Design review of an antibody Fv against ClpS

The target is the ATP-dependent Clp protease adapter protein ClpS, from Cyanophyceae.

Target sequence: MAVDTIKSRSTSTVRKPAPRYRVLLHNDDFNSMEYVVESLMKVVPSLSMPQAVNVMMQAHVSEVGVVIVCAQEHAEFYCEGLKGKGLTSSIEPEE

Starting heavy and light chains, each numbered sequentially: VH: QVQLVQSGAEVKKPGASVKVSCKAFGYNVLWNLMHWVRQAPGQGLEWVGWIFFLNGDTRYAQKFQGRVTMTRDTSISTAYMELSRLRSDDTAVYYCARIVIEFSGDKRDYWGQGTMVTVSS VL: DIQMTQSPSSVSASVGDRVTIACQASQSVKDRLNWYQQRPGKAPQLLIYKATSLASGVPSRFSGSGSGTDFTLTINSLQPEDFATYYCQQVKSLPYTFGGGTKLEIK

Predicted complex (target, then binder):
Amino acid sequence: MAVDTIKSRSTSTVRKPAPRYRVLLHNDDFNSMEYVVESLMKVVPSLSMPQAVNVMMQAHVSEVGVVIVCAQEHAEFYCEGLKGKGLTSSIEPEE
Amino acid sequence: QVQLVQSGAEVKKPGASVKVSCKAFGYNVLWNLMHWVRQAPGQGLEWVGWIFFLNGDTRYAQKFQGRVTMTRDTSISTAYMELSRLRSDDTAVYYCARIVIEFSGDKRDYWGQGTMVTVSS
Amino acid sequence: DIQMTQSPSSVSASVGDRVTIACQASQSVKDRLNWYQQRPGKAPQLLIYKATSLASGVPSRFSGSGSGTDFTLTINSLQPEDFATYYCQQVKSLPYTFGGGTKLEIK
Repeated sequence: MAVDTIKSRSTSTVRKPAPRYRVLLHNDDFNSMEYVVESLMKVVPSLSMPQAVNVMMQAHVSEVGVVIVCAQEHAEFYCEGLKGKGLTSSIEPEE
Repeated sequence: QVQLVQSGAEVKKPGASVKVSCKAFGYNVLWNLMHWVRQAPGQGLEWVGWIFFLNGDTRYAQKFQGRVTMTRDTSISTAYMELSRLRSDDTAVYYCARIVIEFSGDKRDYWGQGTMVTVSS
Repeated sequence: DIQMTQSPSSVSASVGDRVTIACQASQSVKDRLNWYQQRPGKAPQLLIYKATSLASGVPSRFSGSGSGTDFTLTINSLQPEDFATYYCQQVKSLPYTFGGGTKLEIK
């Protein structure tokens, strides 16, 4: 059995996971559903079309949809990309 | 030019079901919601629900949950509303409509001509 | 559900009159409010969207005002074709509820 020293080597400082951020899409009265979905997929290429549609619909029915949860640097990048497409976006800490 | 054309009037007995169709012409139904709104004789408008043509997602007013089913056939640009276990207070004109909401894009509403559904013994 | 209360339920007026119709929401709907006209035997037709924006082709004698919970439709200088029933509808949150309607009749 691995001795407790393995745990102490890993724990001498167990690094906290990097804080995670939600990238939010907000509802708006300018952009079409098609443009919103297209823009989500271009800015966040890891989103499939079904995922992007679900995000758009969440924003429509609940005022805000969660685009993706990721590290702060990536969340800021995606948020600025969505704003660059004329969408309304923000980020918030997951916790 | 945009047009929504609904199926004809129906007379039903209590306990039956009715299925109303709405065929769209002249706009891209795929990325739009189709709303259903009803109006009992001499009464106001009542929102029933909507269907999203792209994926078939639906939202219903709670009053109709469990009795209404909305479907669509994208290949013929047609939406359907089925209402089951009919009762006399379901007697109404049923409209299909495109309603202006957020994420609508253009700011035009479209309404079908309405379908009268009469429920009587 | 957000309840929408219209007042008055009916109003009699003459051609050339100014009429105001009120609509009140049970909680804030921000500016997510539509106004419709319905002539007898016809489907509704959009007059105003986003509380204050005039729909395409609608005469400028129609105007909308308000935000939050209190909204007003104003018709200046009534015309014969304006005798109809008017409905507000909130489109902020599901279900997208309508007001009870206001019937505008010729005096």

All structures and outcomes described here come from computation, and none has been measured in the laboratory.

The first round puts threonine in place of heavy Gly105, in CDR-H3, where the glycine only grazes target Phe30, Asn31 and Ser32. For this change, predicted binding to the target is higher than that of the starting design. The threonine rests against Asn31 and Ser32, so the likely gain is that a small polar side chain meets a polar loop that glycine could hardly reach. The variant becomes the baseline, the best design so far, on which the next change is made.

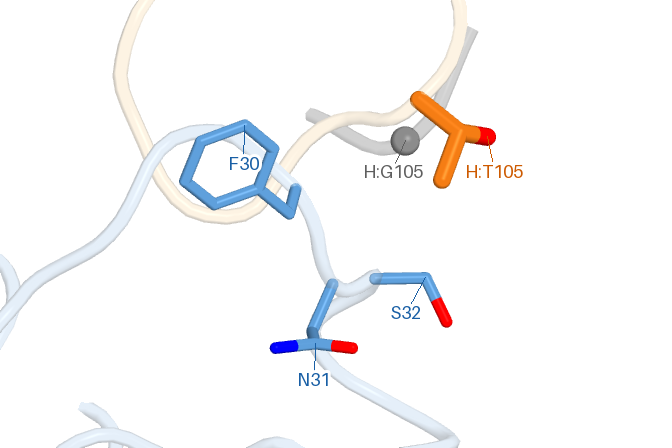
Threonine in place of heavy Gly105, with the old residue in gray, the new one in orange, and target Phe30, Asn31 and Ser32 in blue. Each close-up shows one of several predicted models, with close polar atoms joined by dashes; some don't hold up in repeat predictions, and the text doesn't count them.

The second round tries leucine in place of light Tyr96, a CDR-L3 residue in marginal contact with target His60. Should leucine be adopted, the target is expected to be held more weakly. The leucine finds no lasting partner on the target, and heavy Trp50 trades its contact with target Met57 for one with His60. The tyrosine may matter for supporting that tryptophan, or for its hydroxyl, which can hydrogen bond to His60 as it does in the starting model. Tyr96 stays.

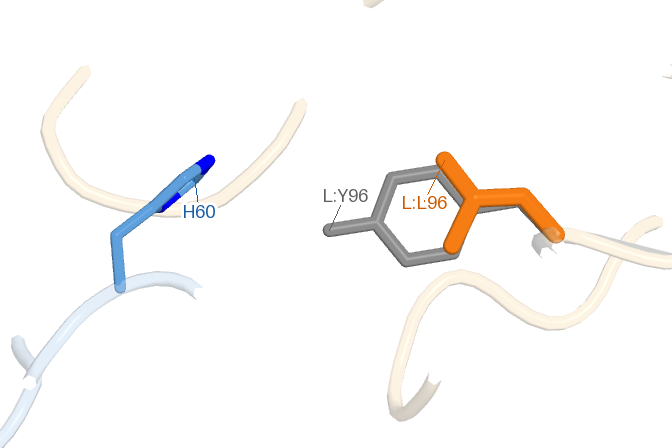
Leucine in place of light Tyr96, shown with target His60.

The third round puts isoleucine in place of heavy Asn55, in CDR-H2, where the asparagine just brushes target Val53. Against the baseline, the isoleucine variant is modelled as weaker. It does settle against Val53, a reasonable pairing of two hydrophobic side chains, so the contacts do not explain the loss. An added contact is not enough to justify a change, and Asn55 is kept.

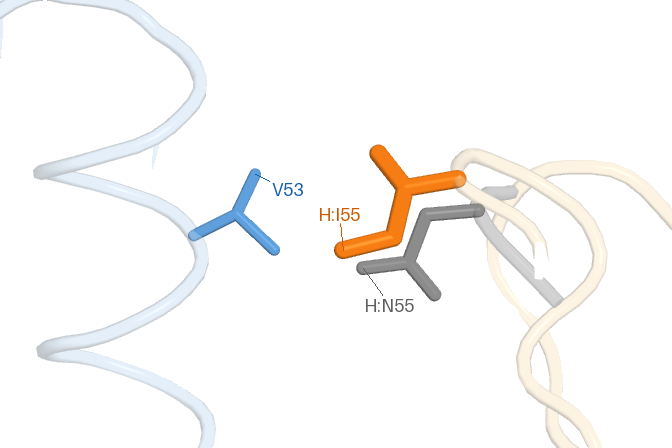
Isoleucine in place of heavy Asn55, shown with target Val53.

The fourth round tries asparagine in place of heavy Phe52, whose ring extends from CDR-H2 to lie against target Met33, Met56 and Met57. Grafting asparagine onto the baseline greatly loosens its predicted grip. The variant yields no reliable bound arrangement, so its contacts cannot be described. Methionine side chains mould well around aromatic rings, and a short polar amide probably leaves this hydrophobic patch poorly covered. Phe52 stays.

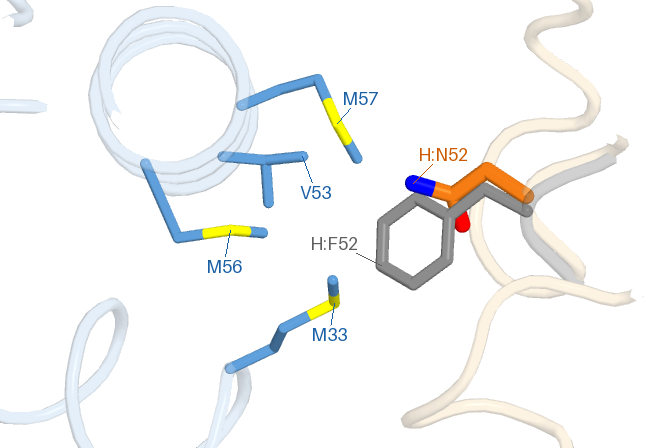
Asparagine in place of heavy Phe52, overlaid on the baseline's pose, with target Met33, Val53, Met56 and Met57.

The fifth round puts isoleucine in place of heavy Trp31. This CDR-H1 tryptophan spreads across target Met33, Glu34, Val37, Met49 and Val53, and hydrogen bonds to Glu34. With isoleucine, the binder is predicted to bind far less avidly. No trustworthy model of the complex emerges here either. Isoleucine is hydrophobic, but it lacks both the broad face and the hydrogen bond donor of the indole ring, and either omission could be costly. The baseline keeps Trp31.

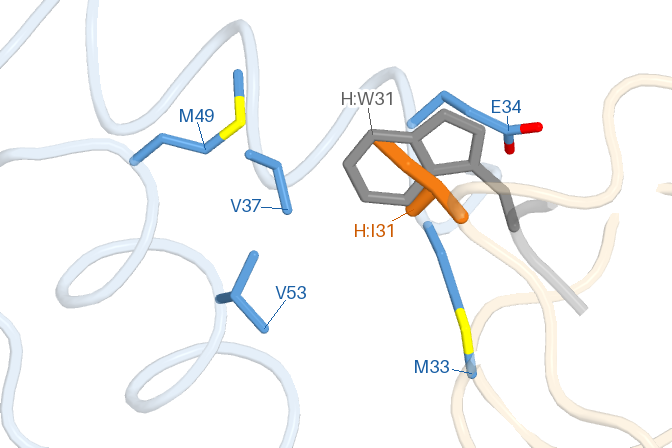
Isoleucine in place of heavy Trp31, shown with target Met33, Glu34, Val37, Met49 and Val53.

The sixth round tries phenylalanine in place of heavy Trp50, a CDR-H2 residue that leans on target Met57 and Val61. Computed binding is essentially unaltered. The phenylalanine reaches the same residues, which suggests that a smaller aromatic ring suffices here. Elsewhere, heavy Glu102 gains a hydrogen bond to target Asn27 but comes near the negative charge of target Glu63, and light Arg32 loses its salt bridge to Glu63. With no clear advantage, the change is not carried forward.

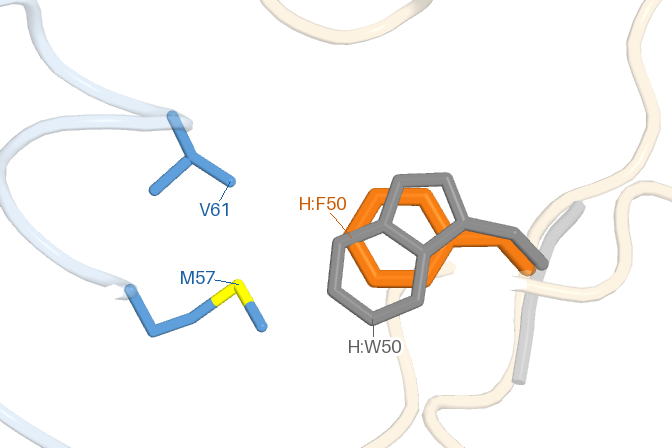
Phenylalanine in place of heavy Trp50, shown with target Met57 and Val61.

The seventh round puts phenylalanine in place of light Leu94, which sits in CDR-L3 against target Val61. For phenylalanine, predicted binding is lower. The ring still meets Val61, but heavy Trp50 no longer does. One reading is that the bulkier side chain fits awkwardly in a space that leucine already fills. Leu94 stays.

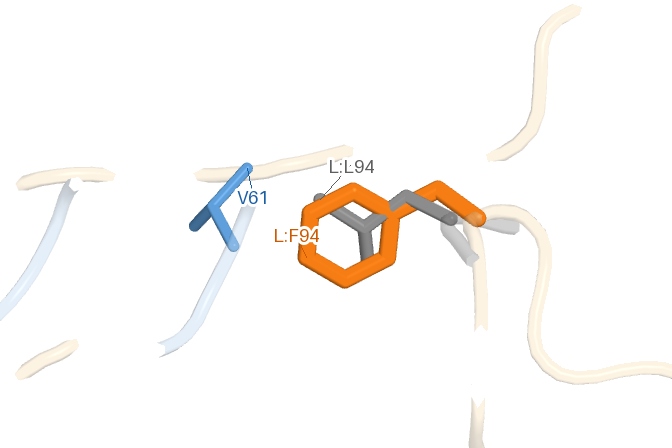
Phenylalanine in place of light Leu94, shown with target Val61.

The eighth round tries tyrosine in place of light Leu94, at the same contact with target Val61. Should tyrosine be adopted, the modelled hold on the target weakens. As with phenylalanine, the new ring touches Val61 while heavy Trp50 loses it, and heavy Glu102 now also lies close to the similarly charged target Asp29. A hydroxyl apparently does not make a ring suit this spot, and the baseline is unchanged.

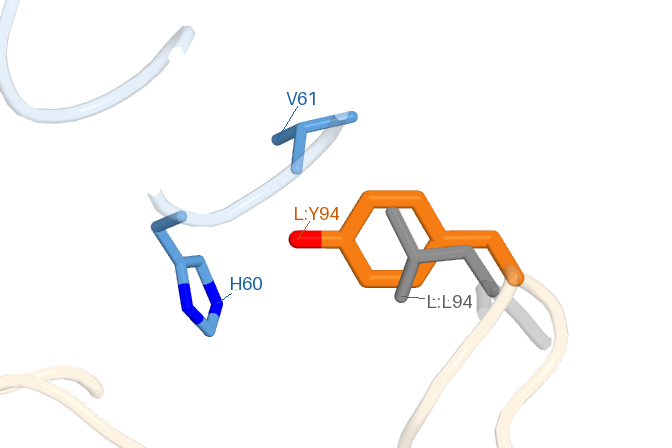
Tyrosine in place of light Leu94, shown with target His60 and Val61.

The ninth round puts asparagine in place of heavy Ile101, a CDR-H3 residue lying against target His60. Compared with the baseline, the variant is predicted to be about equivalent. Asparagine keeps the His60 contact, while light Asp31 comes near the like charge of target Asp29 and heavy Lys107 loses its hydrogen bond to the Asp29 backbone. The position seems not to require a hydrophobic side chain, but the change offers no evident gain and is set aside.

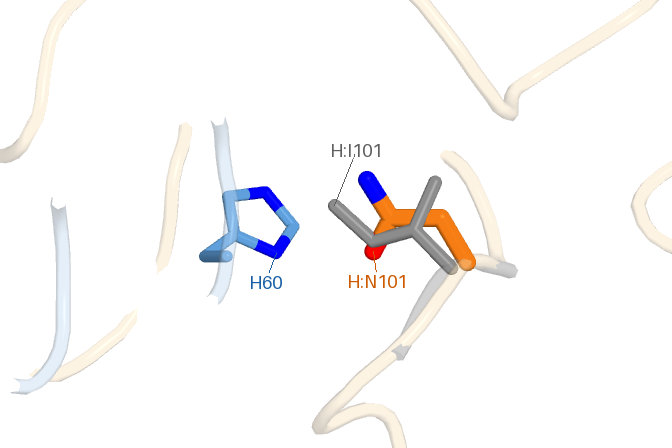
Asparagine in place of heavy Ile101, shown with target His60.

The tenth round tries proline in place of heavy Glu102, in CDR-H3, where the glutamate runs along target Asn27, Asp28 and Asp29. Grafting proline onto the baseline improves its predicted grip. Proline touches Asn27, and its backbone hydrogen bonds to target His60. Light Arg32 gains a salt bridge to Asp29, although heavy Trp31 parts from target Met49 and heavy Trp50 from target Val61. Removing a negative charge beside an acidic loop probably relieves repulsion, and proline may also stiffen CDR-H3 in a useful shape; this round cannot separate the two effects. Pro102 joins Thr105 in the baseline.

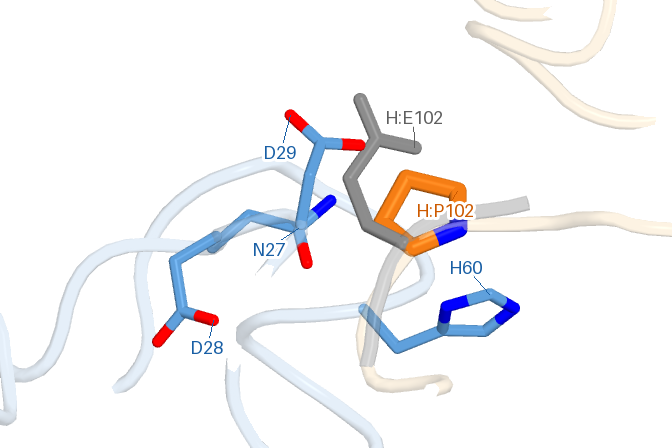
Proline in place of heavy Glu102, shown with target Asn27, Asp28, Asp29 and His60.

The eleventh round puts arginine in place of heavy Ser104, a CDR-H3 residue whose backbone hydrogen bonds to that of target Asn31. With arginine, the binder is expected to bind less avidly. The arginine only skims target Asp29 and Asn31, and the backbone bond disappears. Heavy Trp31 regains target Met49, but the hydrogen bonds from heavy Pro102 to target His60 and from heavy Lys107 to Asp29 are lost. The long side chain likely disturbs the seating of the loop without earning a salt bridge in return. Ser104 stays.

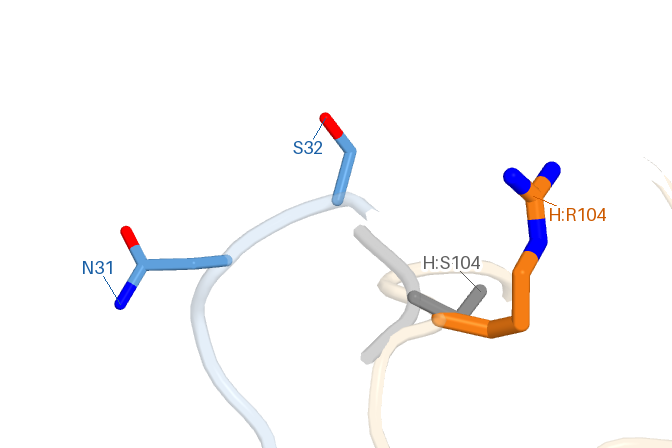
Arginine in place of heavy Ser104, shown with target Asn31 and Ser32.

The twelfth round returns to isoleucine in place of heavy Trp31, now with Pro102 present. Here the tryptophan covers target Met33, Glu34, Val37 and Val53 and hydrogen bonds to Glu34. The computed result is much weaker binding. Isoleucine reaches only Met33 and Glu34 and makes no hydrogen bond. Heavy Phe52 shifts from Met33 to Val53, heavy Pro102 leaves target Asn27, and heavy Lys107 loses its bond to target Asp29. The tryptophan thus appears to help position the wider interface, and it is retained.

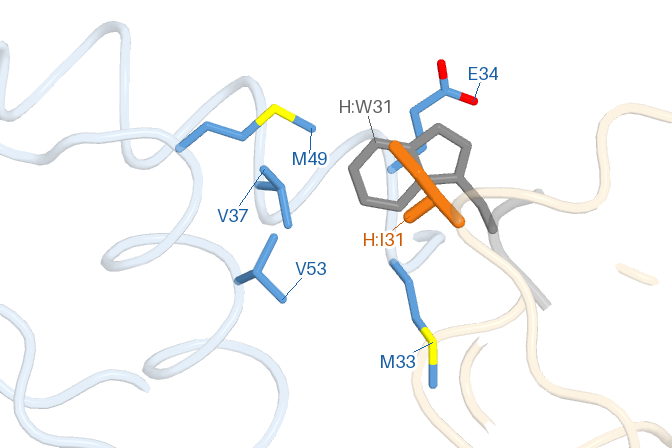
Isoleucine in place of heavy Trp31, alongside target Met33, Glu34, Val37, Met49 and Val53.

The thirteenth round tries threonine in place of heavy Ile101, the CDR-H3 residue resting on target His60. For threonine, predicted binding is higher. The new side chain makes only slight contact with His60, but heavy Leu33 now reaches that histidine and heavy Trp31 recovers target Met49. Threonine is smaller than isoleucine yet also branches next to the backbone, so it may preserve the loop's shape while letting neighbours settle. That would fit the neutral result for asparagine, which lacks this branch, though asparagine was tested on an earlier baseline. Thr101 is carried forward with Pro102 and Thr105.

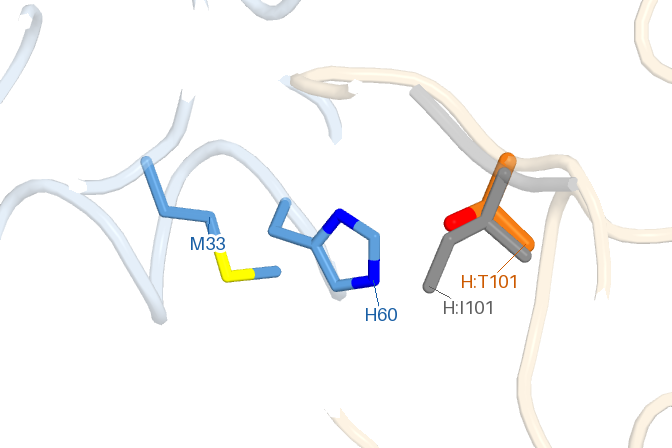
Threonine in place of heavy Ile101, shown with target Met33 and His60.

The fourteenth round puts tryptophan in place of light Leu94, which still contacts target Val61. Should tryptophan be adopted, the target is predicted to be held more weakly. The indole meets Val61, heavy Trp50 regains Val61, and light Lys30 forms a salt bridge with target Glu63, so the contacts do not account for the decline. Since phenylalanine, tyrosine and tryptophan all fare worse whether Trp50 loses or gains Val61, a poor fit for bulky rings is a more consistent inference than displacement of Trp50. Leu94 stays.

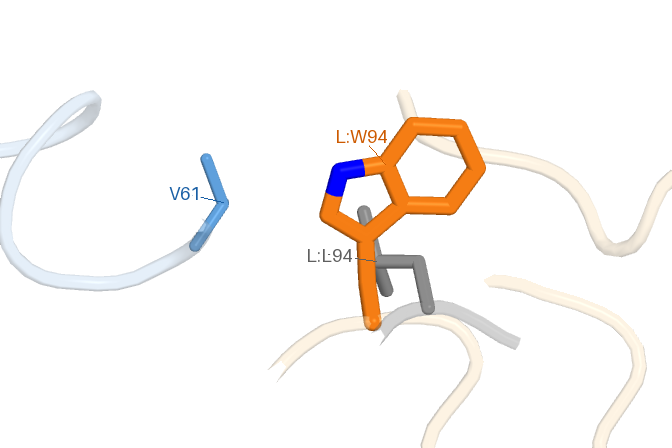
Tryptophan in place of light Leu94, shown with target Val61.

The fifteenth round tries alanine in place of heavy Lys107, a CDR-H3 residue that hydrogen bonds to the backbone of target Asp29. Against the baseline, modelled binding is weaker. Alanine has no persistent contact with the target. Heavy Trp50 picks up target Val61 and light Tyr96 hydrogen bonds to target His60, but these apparently do not compensate. Lysine probably contributes both its hydrogen bond and a positive charge near the acidic loop, and it is kept.

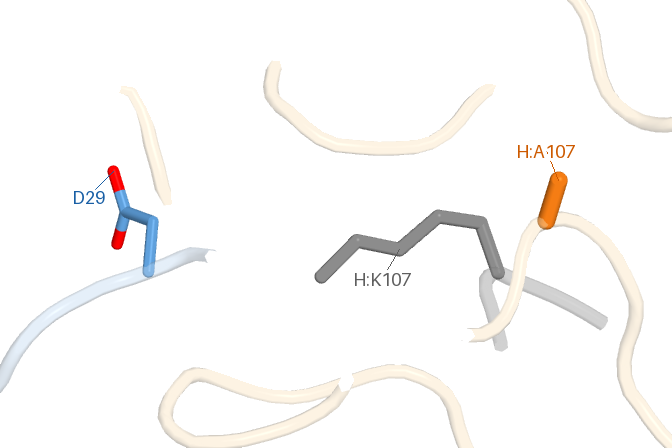
Alanine in place of heavy Lys107, shown with target Asp29.

The sixteenth round puts isoleucine in place of heavy Trp31 on the baseline containing Thr101, where the tryptophan spans target Met33, Glu34, Val37, Met49 and Val53 and bonds to Glu34. Grafting in isoleucine sharply loosens the predicted grip. Its reach again shrinks to Met33 and Glu34, heavy Phe52 moves from Met33 to Val53, and heavy Lys107 releases target Asp29, although light Tyr96 gains a hydrogen bond to target His60. The changes in CDR-H3 seem unable to substitute for the indole's coverage, and Trp31 stays.

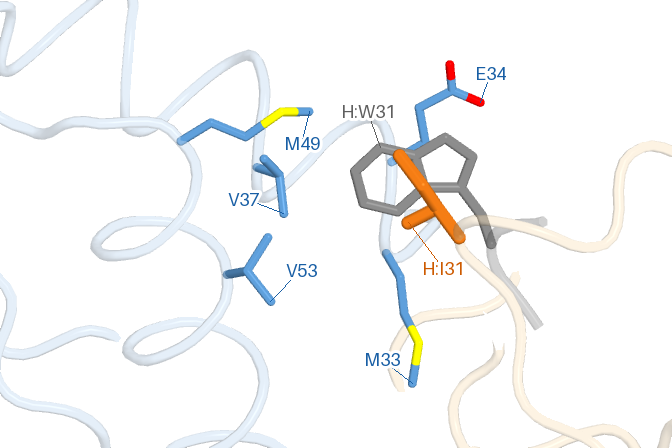
Isoleucine in place of heavy Trp31, drawn with target Met33, Glu34, Val37, Met49 and Val53.

The best design overall is the baseline from the thirteenth round, with threonine in place of Ile101, proline in place of Glu102 and threonine in place of Gly105, all in the heavy chain. Its predicted binding is far better than that of the starting design, and its interface is modelled with confidence.

Final sequences: VH: QVQLVQSGAEVKKPGASVKVSCKAFGYNVLWNLMHWVRQAPGQGLEWVGWIFFLNGDTRYAQKFQGRVTMTRDTSISTAYMELSRLRSDDTAVYYCARIVTPFSTDKRDYWGQGTMVTVSS VL: DIQMTQSPSSVSASVGDRVTIACQASQSVKDRLNWYQQRPGKAPQLLIYKATSLASGVPSRFSGSGSGTDFTLTINSLQPEDFATYYCQQVKSLPYTFGGGTKLEIK

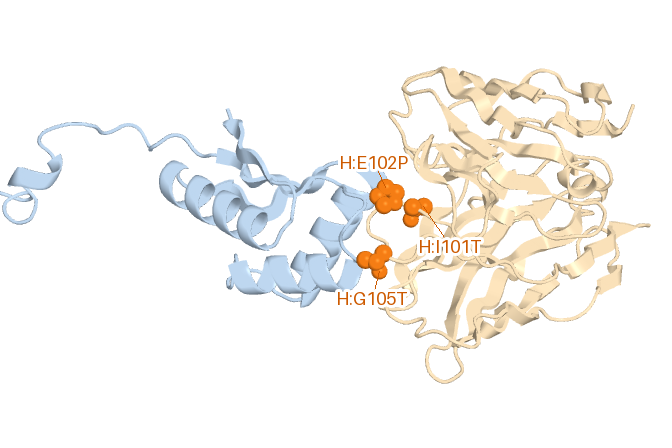
The whole final complex, with the target in pale blue, the binder in pale orange, and the side chains that differ from the start as orange spheres.

For this target, the predictions favor aromatic side chains over the methionine-rich helices. Heavy Trp31 covers target Met33, Val37, Met49 and Val53 while bonding to Glu34, and heavy Phe52 covers target Met33, Met56 and Met57. Replacing them with isoleucine and asparagine, respectively, brings the largest predicted losses. Heavy Phe103 also looks central, nestling among target Met33, Val36, Met56, Ala59 and His60 with backbone bonds to Asp28 and Met33, although no round tests it. Heavy position 50 accepts either tryptophan or phenylalanine.

Along the target loop from Asn27 to Ser32, the predictions favor compact, uncharged residues in CDR-H3: proline at heavy 102, serine at 104 and threonine at 105, together with threonine at 101 near target His60. Positive side chains surround target Asp29, with heavy Lys107 bonding to its backbone and light Arg32 and Lys50 forming salt bridges, though only Lys107 is tested. Near target His60 and Val61, the preferred light residues are Tyr96 and Leu94. The predictions argue against glutamate at heavy 102, arginine at heavy 104, alanine at heavy 107, isoleucine at heavy 55, leucine at light 96 and aromatic rings at light 94.